# Single substitutions in a nanobody against a cyanobacterial peptidoglycan binding-like domain

The surface covered by the starting nanobody combined a loop and a neighbouring helix of the target, a peptidoglycan binding-like domain-containing protein from Cyanobacteriota. All structures and binding effects were computed from modelled interfaces, and none was measured.

Target: MQANIESAAAAAINMPVLKNGDSGEAVRFLEQLLICYGYLSKNEFDAKFDADTLKAVESFQKDRKLKVDGIVGELTWRALGSACKR

Starting nanobody: EVQLVESGGGLVQTGDSLRLSCAASGSTSDNKLMAWFRQAPGKQRELVARVYPGGSTEYADFAKVRFTISRDTAKQTVYLQMSSLRPEDTAVYYCAVFRGMDDYWGQGTQVTVSS

In silico complex, binder last:
């Protein structure tokens, strides 16, 4: 079986819901994506969903016309799942 | 590889307005998180405002009412419109561009607000 667009959507569905105060590898991945999209600037990834991460998520959500709640759920993960443009 | 040139600073009186400009040159414009920071004598550099790649903005509390950040993407220029200036706004104002893990900073433009 060959992966396609469904693989990206399935990954988005299976990602944990992240919010301010969370930590761990999923948060690190979120930070990497936000930096790649230009919404977060950090010299060091700390895998902590802090105030800077929260503002980056909210601004990403606003620009992508998502619900601006600072919570990375399925729709936000789907929006992040697009290829990042450098 | 990104070069930033600020302009528009100067000596003004309390209550005046100023518009700062920051012209960016270099290889890429479409992944720019751009910001204004300021540094007063004896203080740490602090954020004034950000503009995100999609156009959303963020302001420090002291700037929310009196300052406006905007961008002219065609000219690769970011502006800071400052109104109702106060002596405590006296500082060197720096433009910054953040691109991935890289930070680019201008040389700064002095704003001095007399009473």
């Amino acid at each position: 079986m060959q992966a396609n667009i469904e693989s990206a959507a399935a990954a988005a569905i299976n990602m944990p819901v992240l919010k301010n105060g969370d930590s761990g590898e999923a948060v690190r991945f979120l930070e990497q994506l936000l930096i790649c999209y230009g919404y977060l600037s950090k010299n060091e990834f700390d895998a902590k969903f802090d105030a800077d991460t929260l503002k980056a998520v909210e601004s990403f959500q606003k620009d992508r016309k998502l619900k601006v709640d600072g919570i990375v759920g399925e729709l936000t993960w789907r929006a992040l799942g697009s290829a990042c443009k450098r | 590889e990104v070069q930033l040139v600020e302009s528009g600073g100067g000596l003004v009186q309390t209550g005046d307005s100023l518009r700062l400009s920051c012209a960016a040159s270099g290889s890429t414009s479409d992944n720019k998180l751009m910001a204004w920071f300021r540094q007063a004598p004896g203080k740490q550099r602090e954020l004034v405002a950000r503009v995100y790649p999609g156009g959303s903005t963020e302001y420090a509390d002291f700037a929310k009412v009196r300052f406006t950040i905007s961008r002219d993407t065609a000219k690769q220029t970011v502006y800071l419109q400052m109104s109702s200036l106060r002596p405590e706004d006296t500082a060197v104002y720096y433009c910054a561009v953040f691109r991935g893990m890289d930070d680019y900073w201008g040389q700064g433009t002095q704003v001095t607000v007399s009473s």

Residues are numbered sequentially along each chain. Initially, CDR2 lay against target loop residues G38 and Y39 and helix residues K55, S59 and D63, while CDR3 met S41 and K42 further along the loop. Each round made one change to the baseline, the best design up to that point.

## Round 1: P53M

Binder P53, in CDR2, rested against target G38 and Y39. The P53M substitution was predicted to reduce affinity for the target. Methionine could not be placed reliably, so its contacts were unknown. Proline's compact, rigid ring may have both shaped CDR2 and fitted the target loop.

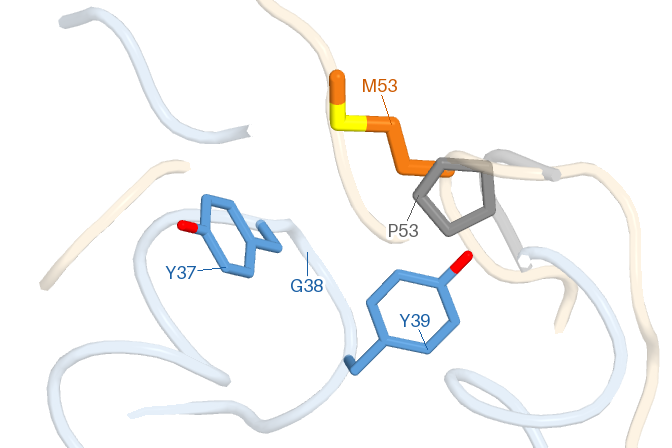
P53M near target Y37, G38 and Y39, with the old side chain gray, the new one orange and target residues blue. The close-ups each come from a single predicted structure, whose polar contacts are dashed; the text follows the consensus of the predictions, so the two can differ.

## Round 2: G100I

Binder G100, in CDR3, only grazed target I35. With G100I, predicted binding held steady, and the baseline was kept. The isoleucine met target C36, the nanobody shifted, and binder K32 reached target G38. The added bulk apparently rearranged the interface without improving it.

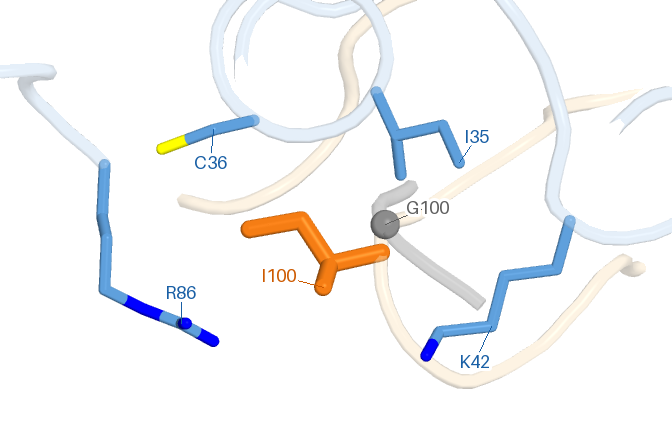
G100I with target I35, C36, K42 and R86.

## Round 3: R99I

Binder R99, in CDR3, had no lasting contact with the target. Predicted binding went up with R99I, which became the baseline. Isoleucine made no lasting contact either, although binder S56 now leaned on target S59. The benefit was presumably indirect, perhaps through altered CDR3 shape or the removal of a positive charge.

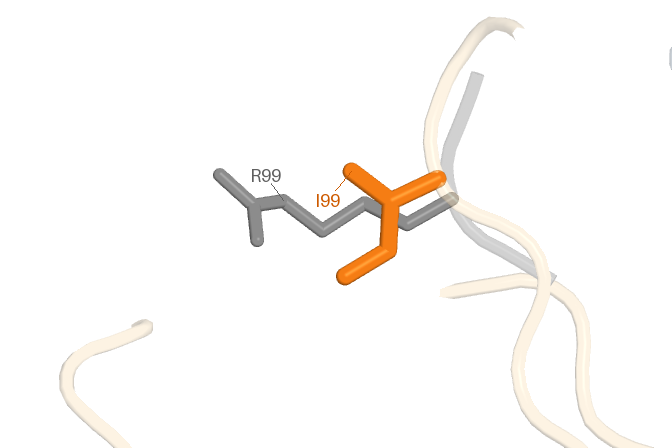
Close-up of R99I, with no target residue near enough to draw.

## Round 4: E58D

Binder E58, in CDR2, lay against target K55 and formed a salt bridge with it. The modelled interaction between the target and the E58D variant benefited, and the change was carried forward. Aspartate still touched K55 but lost the bridge, while binder R50 gained one with target D52. The shorter acid may have allowed a more favorable pairing of charges.

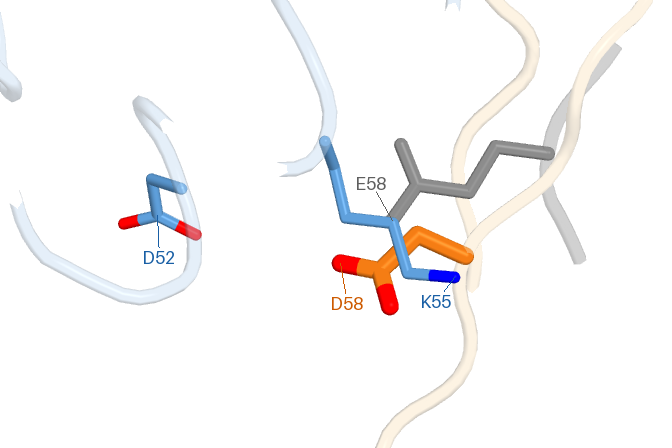
E58D with target D52 and K55.

## Round 5: F98Y

Binder F98, in CDR3, sat against target S41. The F98Y substitution lowered predicted affinity. Tyrosine kept that contact, and binder M101 gained a backbone hydrogen bond with target K42. These contacts did not explain the loss, although the added hydroxyl may have been poorly accommodated.

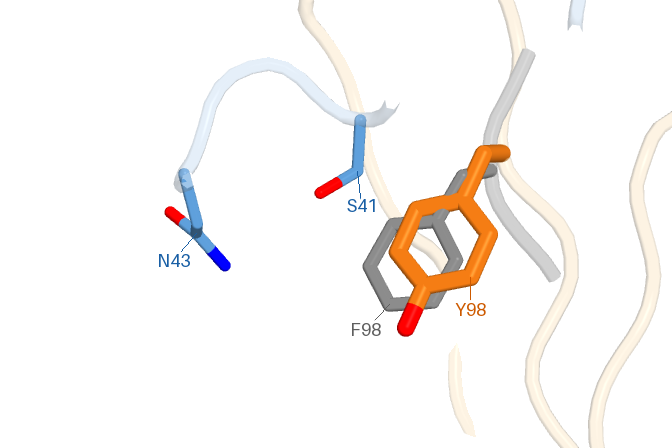
F98Y with target S41 and N43.

## Round 6: K32Y

Binder K32, in CDR1, made no persistent target contact in the baseline. With K32Y, computed binding weakened. Tyrosine also failed to engage the target, leaving no evident cause at the interface.

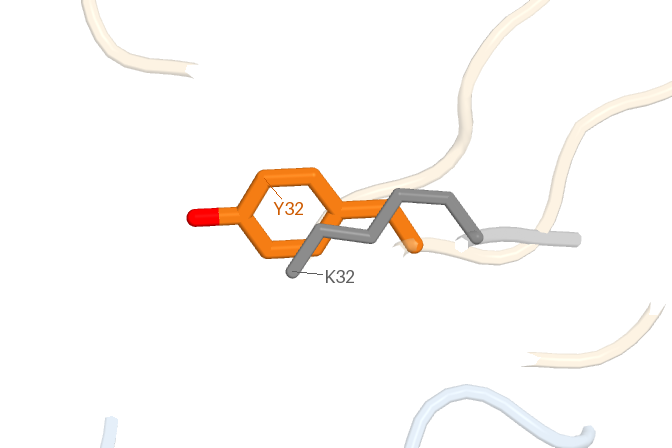
Close-up of K32Y, with no target residue in drawing range.

## Round 7: S56T

Binder S56, in CDR2, leaned on S59 of the target helix. Predicted binding went down with S56T. Threonine preserved the contact, so the reason was unclear. Its branched side chain may have suited this particular baseline's loop less well.

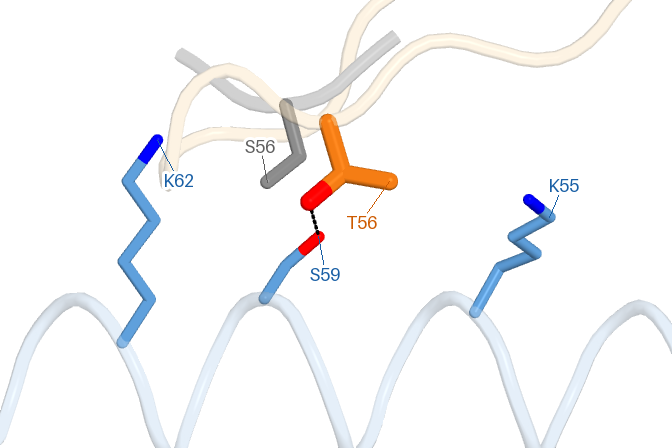
S56T with target K55, S59 and K62.

## Round 8: G54S

Binder G54, in CDR2, brushed target Y39 and D63. The modelled interaction with the G54S variant suffered. Serine hydrogen-bonded to target S59 through backbone and side chain and touched K62, while binder L33 gained a backbone hydrogen bond to target G38 and contact with S41. However, binder Y52 lost target Y39, and binder P53 lost G38. The new side chain probably unseated CDR2 from the target loop.

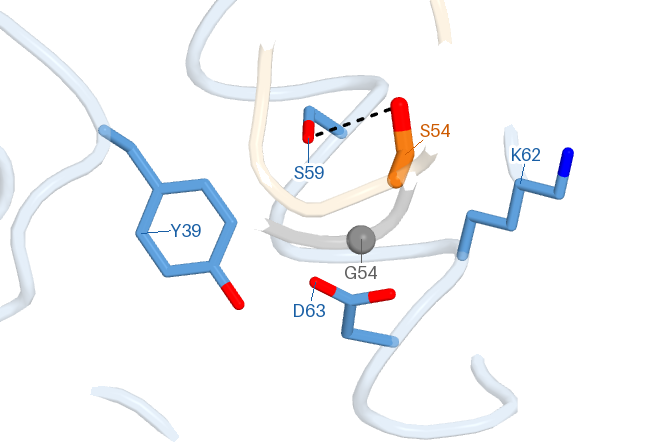
G54S with target Y39, S59, K62 and D63.

## Round 9: T57P

Binder T57, in CDR2, had only a glancing contact with target K55. The T57P substitution was predicted to enhance affinity greatly, and it joined the baseline. Proline had no lasting target contact. Because its ring restricts backbone rotation, it may have held neighbouring CDR2 residues in a shape suited to the target.

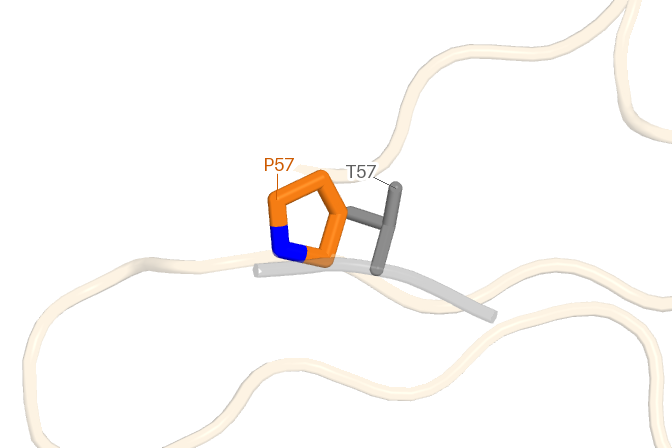
Close-up of T57P, with no target residue near enough to show.

## Round 10: T28I

Binder T28, in CDR1, did not consistently touch the target. With T28I, predicted binding was essentially unchanged, and the baseline stood. Isoleucine likewise stayed clear, so the added hydrophobic surface presumably had nothing to bury itself against.

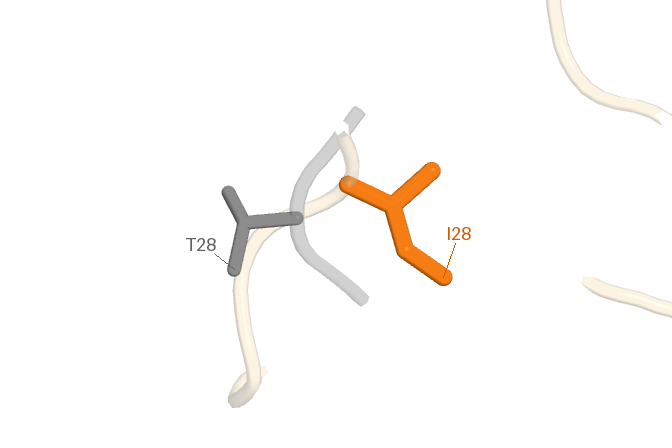
Close-up of T28I, with no target residue close enough to include.

## Round 11: Y59F

Binder Y59, in CDR2, had no sustained target contact. Computed binding stayed put with Y59F, which was not adopted. Phenylalanine made no such contact either, suggesting that the hydroxyl contributed little to recognition.

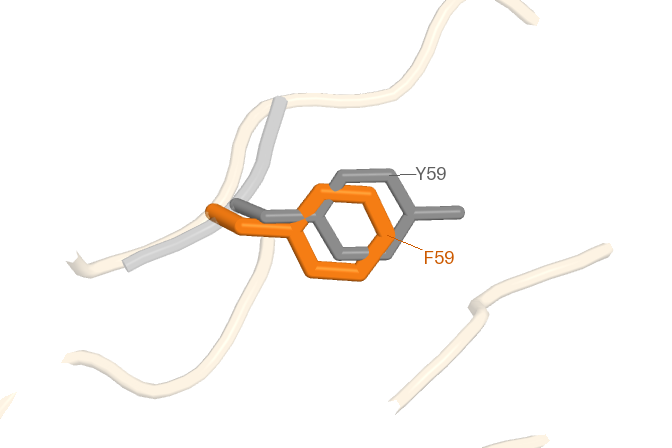
Close-up of Y59F, with no target residue within drawing distance.

## Round 12: D103L

Binder D103, in CDR3, lightly touched target K42. The predicted interaction with the D103L variant suffered severely. No dependable placement emerged for leucine. The aspartate may have complemented the lysine's positive charge or supported the shape of CDR3, roles that a hydrophobic side chain would fill poorly.

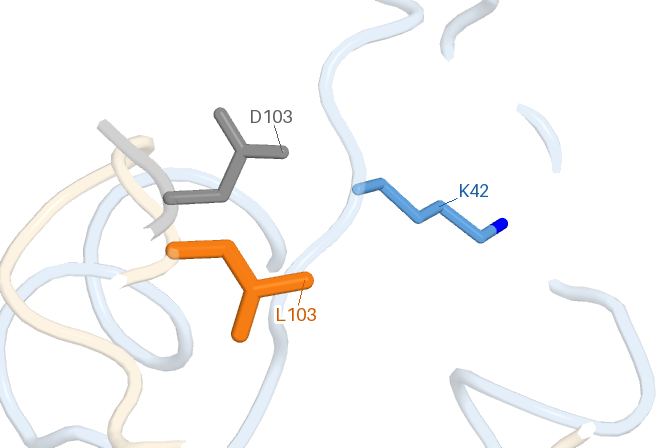
D103L with target K42.

## Round 13: F98L

Binder F98 still lay against target S41. The F98L substitution sharply reduced predicted affinity. Leucine retained S41, but binder M101 lost its contact with target I35. The flat aromatic ring may therefore have helped to position the rest of CDR3.

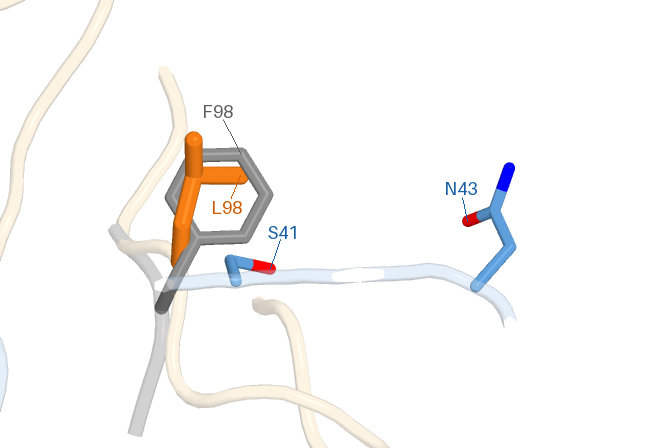
F98L with target S41 and N43.

## Round 14: S56G

In this baseline, binder S56 only skimmed target S59 and K62. With S56G, modelled binding held level, and serine was retained. Glycine made no lasting contact, implying that the serine side chain was contributing little at this stage.

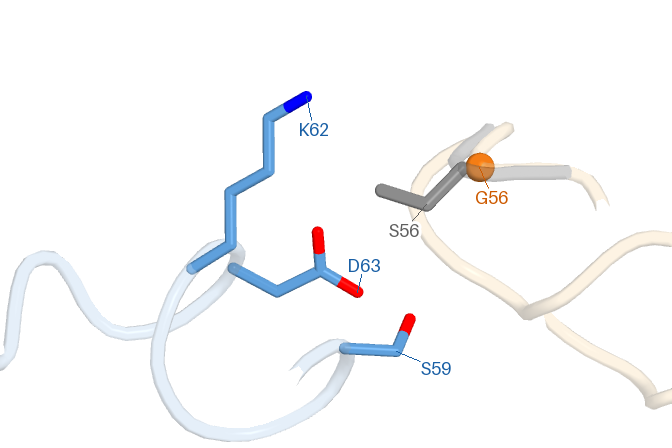
S56G with target S59, K62 and D63.

## Round 15: Y52S

Binder Y52, in CDR2, nestled against target Y39, K55, A56 and S59, spanning loop and helix. Predicted binding fell steeply with Y52S. The modelling could not settle on a position for serine. So small a residue probably could not replace the broad surface of the ring.

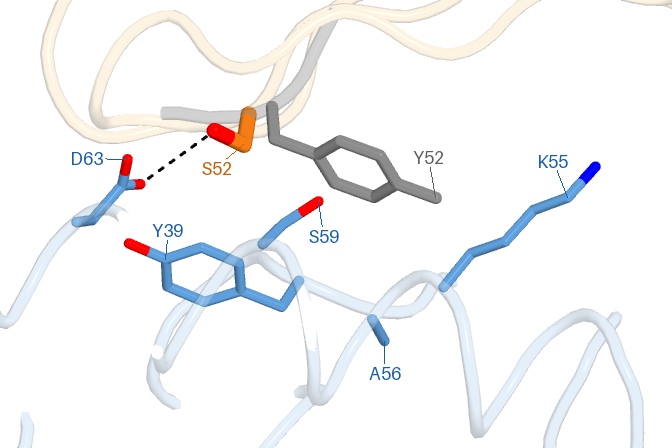
Y52S with target Y39, K55, A56, S59 and D63.

## Round 16: L33I

Binder L33, in CDR1, made a hydrophobic contact with target L40. The computed interaction with the L33I variant suffered heavily. Isoleucine touched target G38 and Y39 as well as L40, so lost contact was not the explanation. Branching closer to the backbone may have fitted the target loop awkwardly.

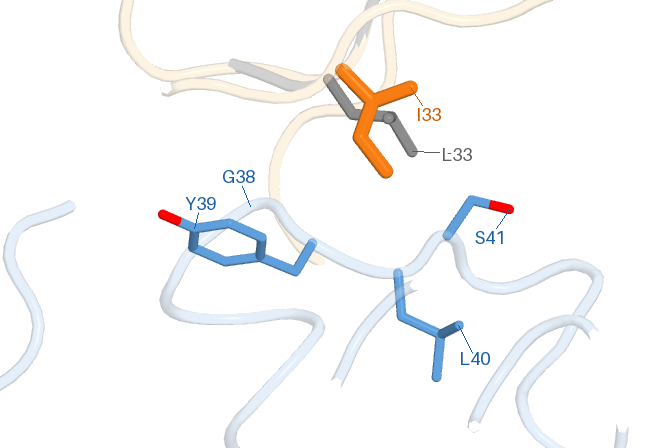
L33I with target G38, Y39, L40 and S41.

## Round 17: F98W

This change enlarged the ring of binder F98, which abutted target S41. The F98W substitution was predicted to reduce affinity. Tryptophan kept S41, and binder L33 gained contact with that residue and a backbone hydrogen bond to target G38. With tyrosine and leucine also predicted to bind less well, the position seemed to favor phenylalanine's particular size and shape.

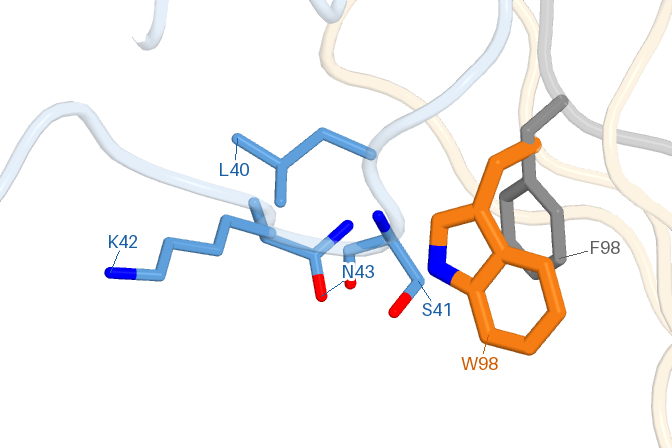
F98W with target L40, S41, K42 and N43.

## Round 18: S56T

S56T was tried again, now with P57 present and binder S56 just grazing target S59 and K62. Predicted binding held steady, and the baseline remained. Threonine kept those light contacts, while binder R50 came near the like-charged target K55. The contrast with round 7 suggested that tolerance here depended on the surrounding loop.

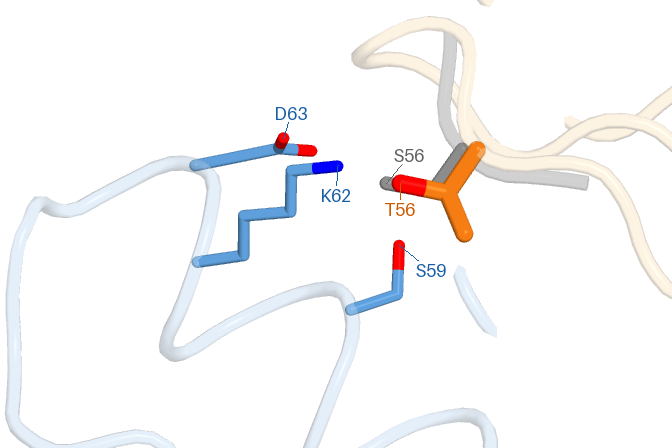
S56T with target S59, K62 and D63.

## Round 19: G54S

G54S was also repeated with P57 present, where the backbone of binder G54 hydrogen-bonded to target D63. Predicted binding dropped sharply. Serine kept that bond and added one to target S59, and binder L33 gained a backbone bond to target G38. The contacts did not account for the loss, but both attempts suggested that this turn needed glycine's small size or backbone freedom.

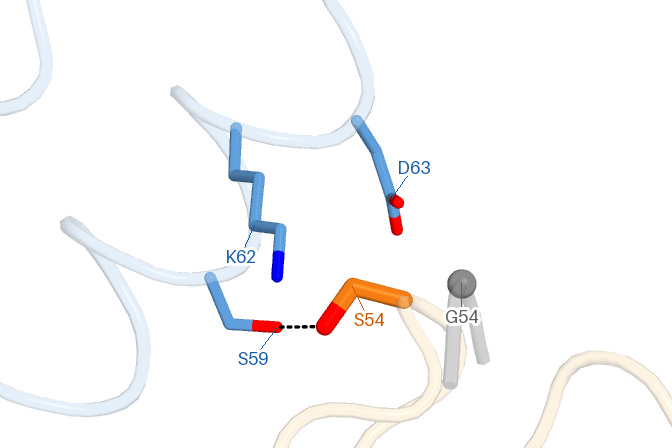
G54S with target S59, K62 and D63.

## The final design

The best design carried T57P, E58D and R99I. It was predicted to bind far better than the starting nanobody, with moderate confidence in the modelled interface.

Final nanobody: EVQLVESGGGLVQTGDSLRLSCAASGSTSDNKLMAWFRQAPGKQRELVARVYPGGSPDYADFAKVRFTISRDTAKQTVYLQMSSLRPEDTAVYYCAVFIGMDDYWGQGTQVTVSS

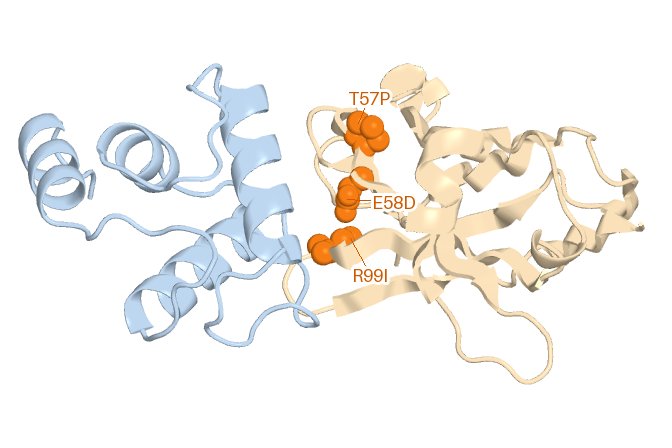
The final complex, with the target pale blue, the binder pale orange and side chains differing from the start as orange spheres.

## What the target wants from a binder

The predictions favored a closely fitted CDR2: a broad aromatic Y52 across target Y39 and the helix, a compact P53 against target G38 and Y39, and G54 offering its backbone to target D63. Binder R50 paired with target D52, and the short acid D58 lay beside target K55. Along the target loop, the models preferred binder L33 against L40, F98 against S41, and D103 near K42. Binder M101 contacted target I35, K42 and F45, but was never varied.

Away from direct contact, the predictions favored binder P57 and I99, while the changes at 28 and 59 mattered little. They argued against shrinking Y52, replacing P53 or F98, adding a side chain at 54, or introducing Y32, I33 or L103. Extra contacts and hydrogen bonds often accompanied weaker predicted binding, so fit and loop shape appeared to be the better guides.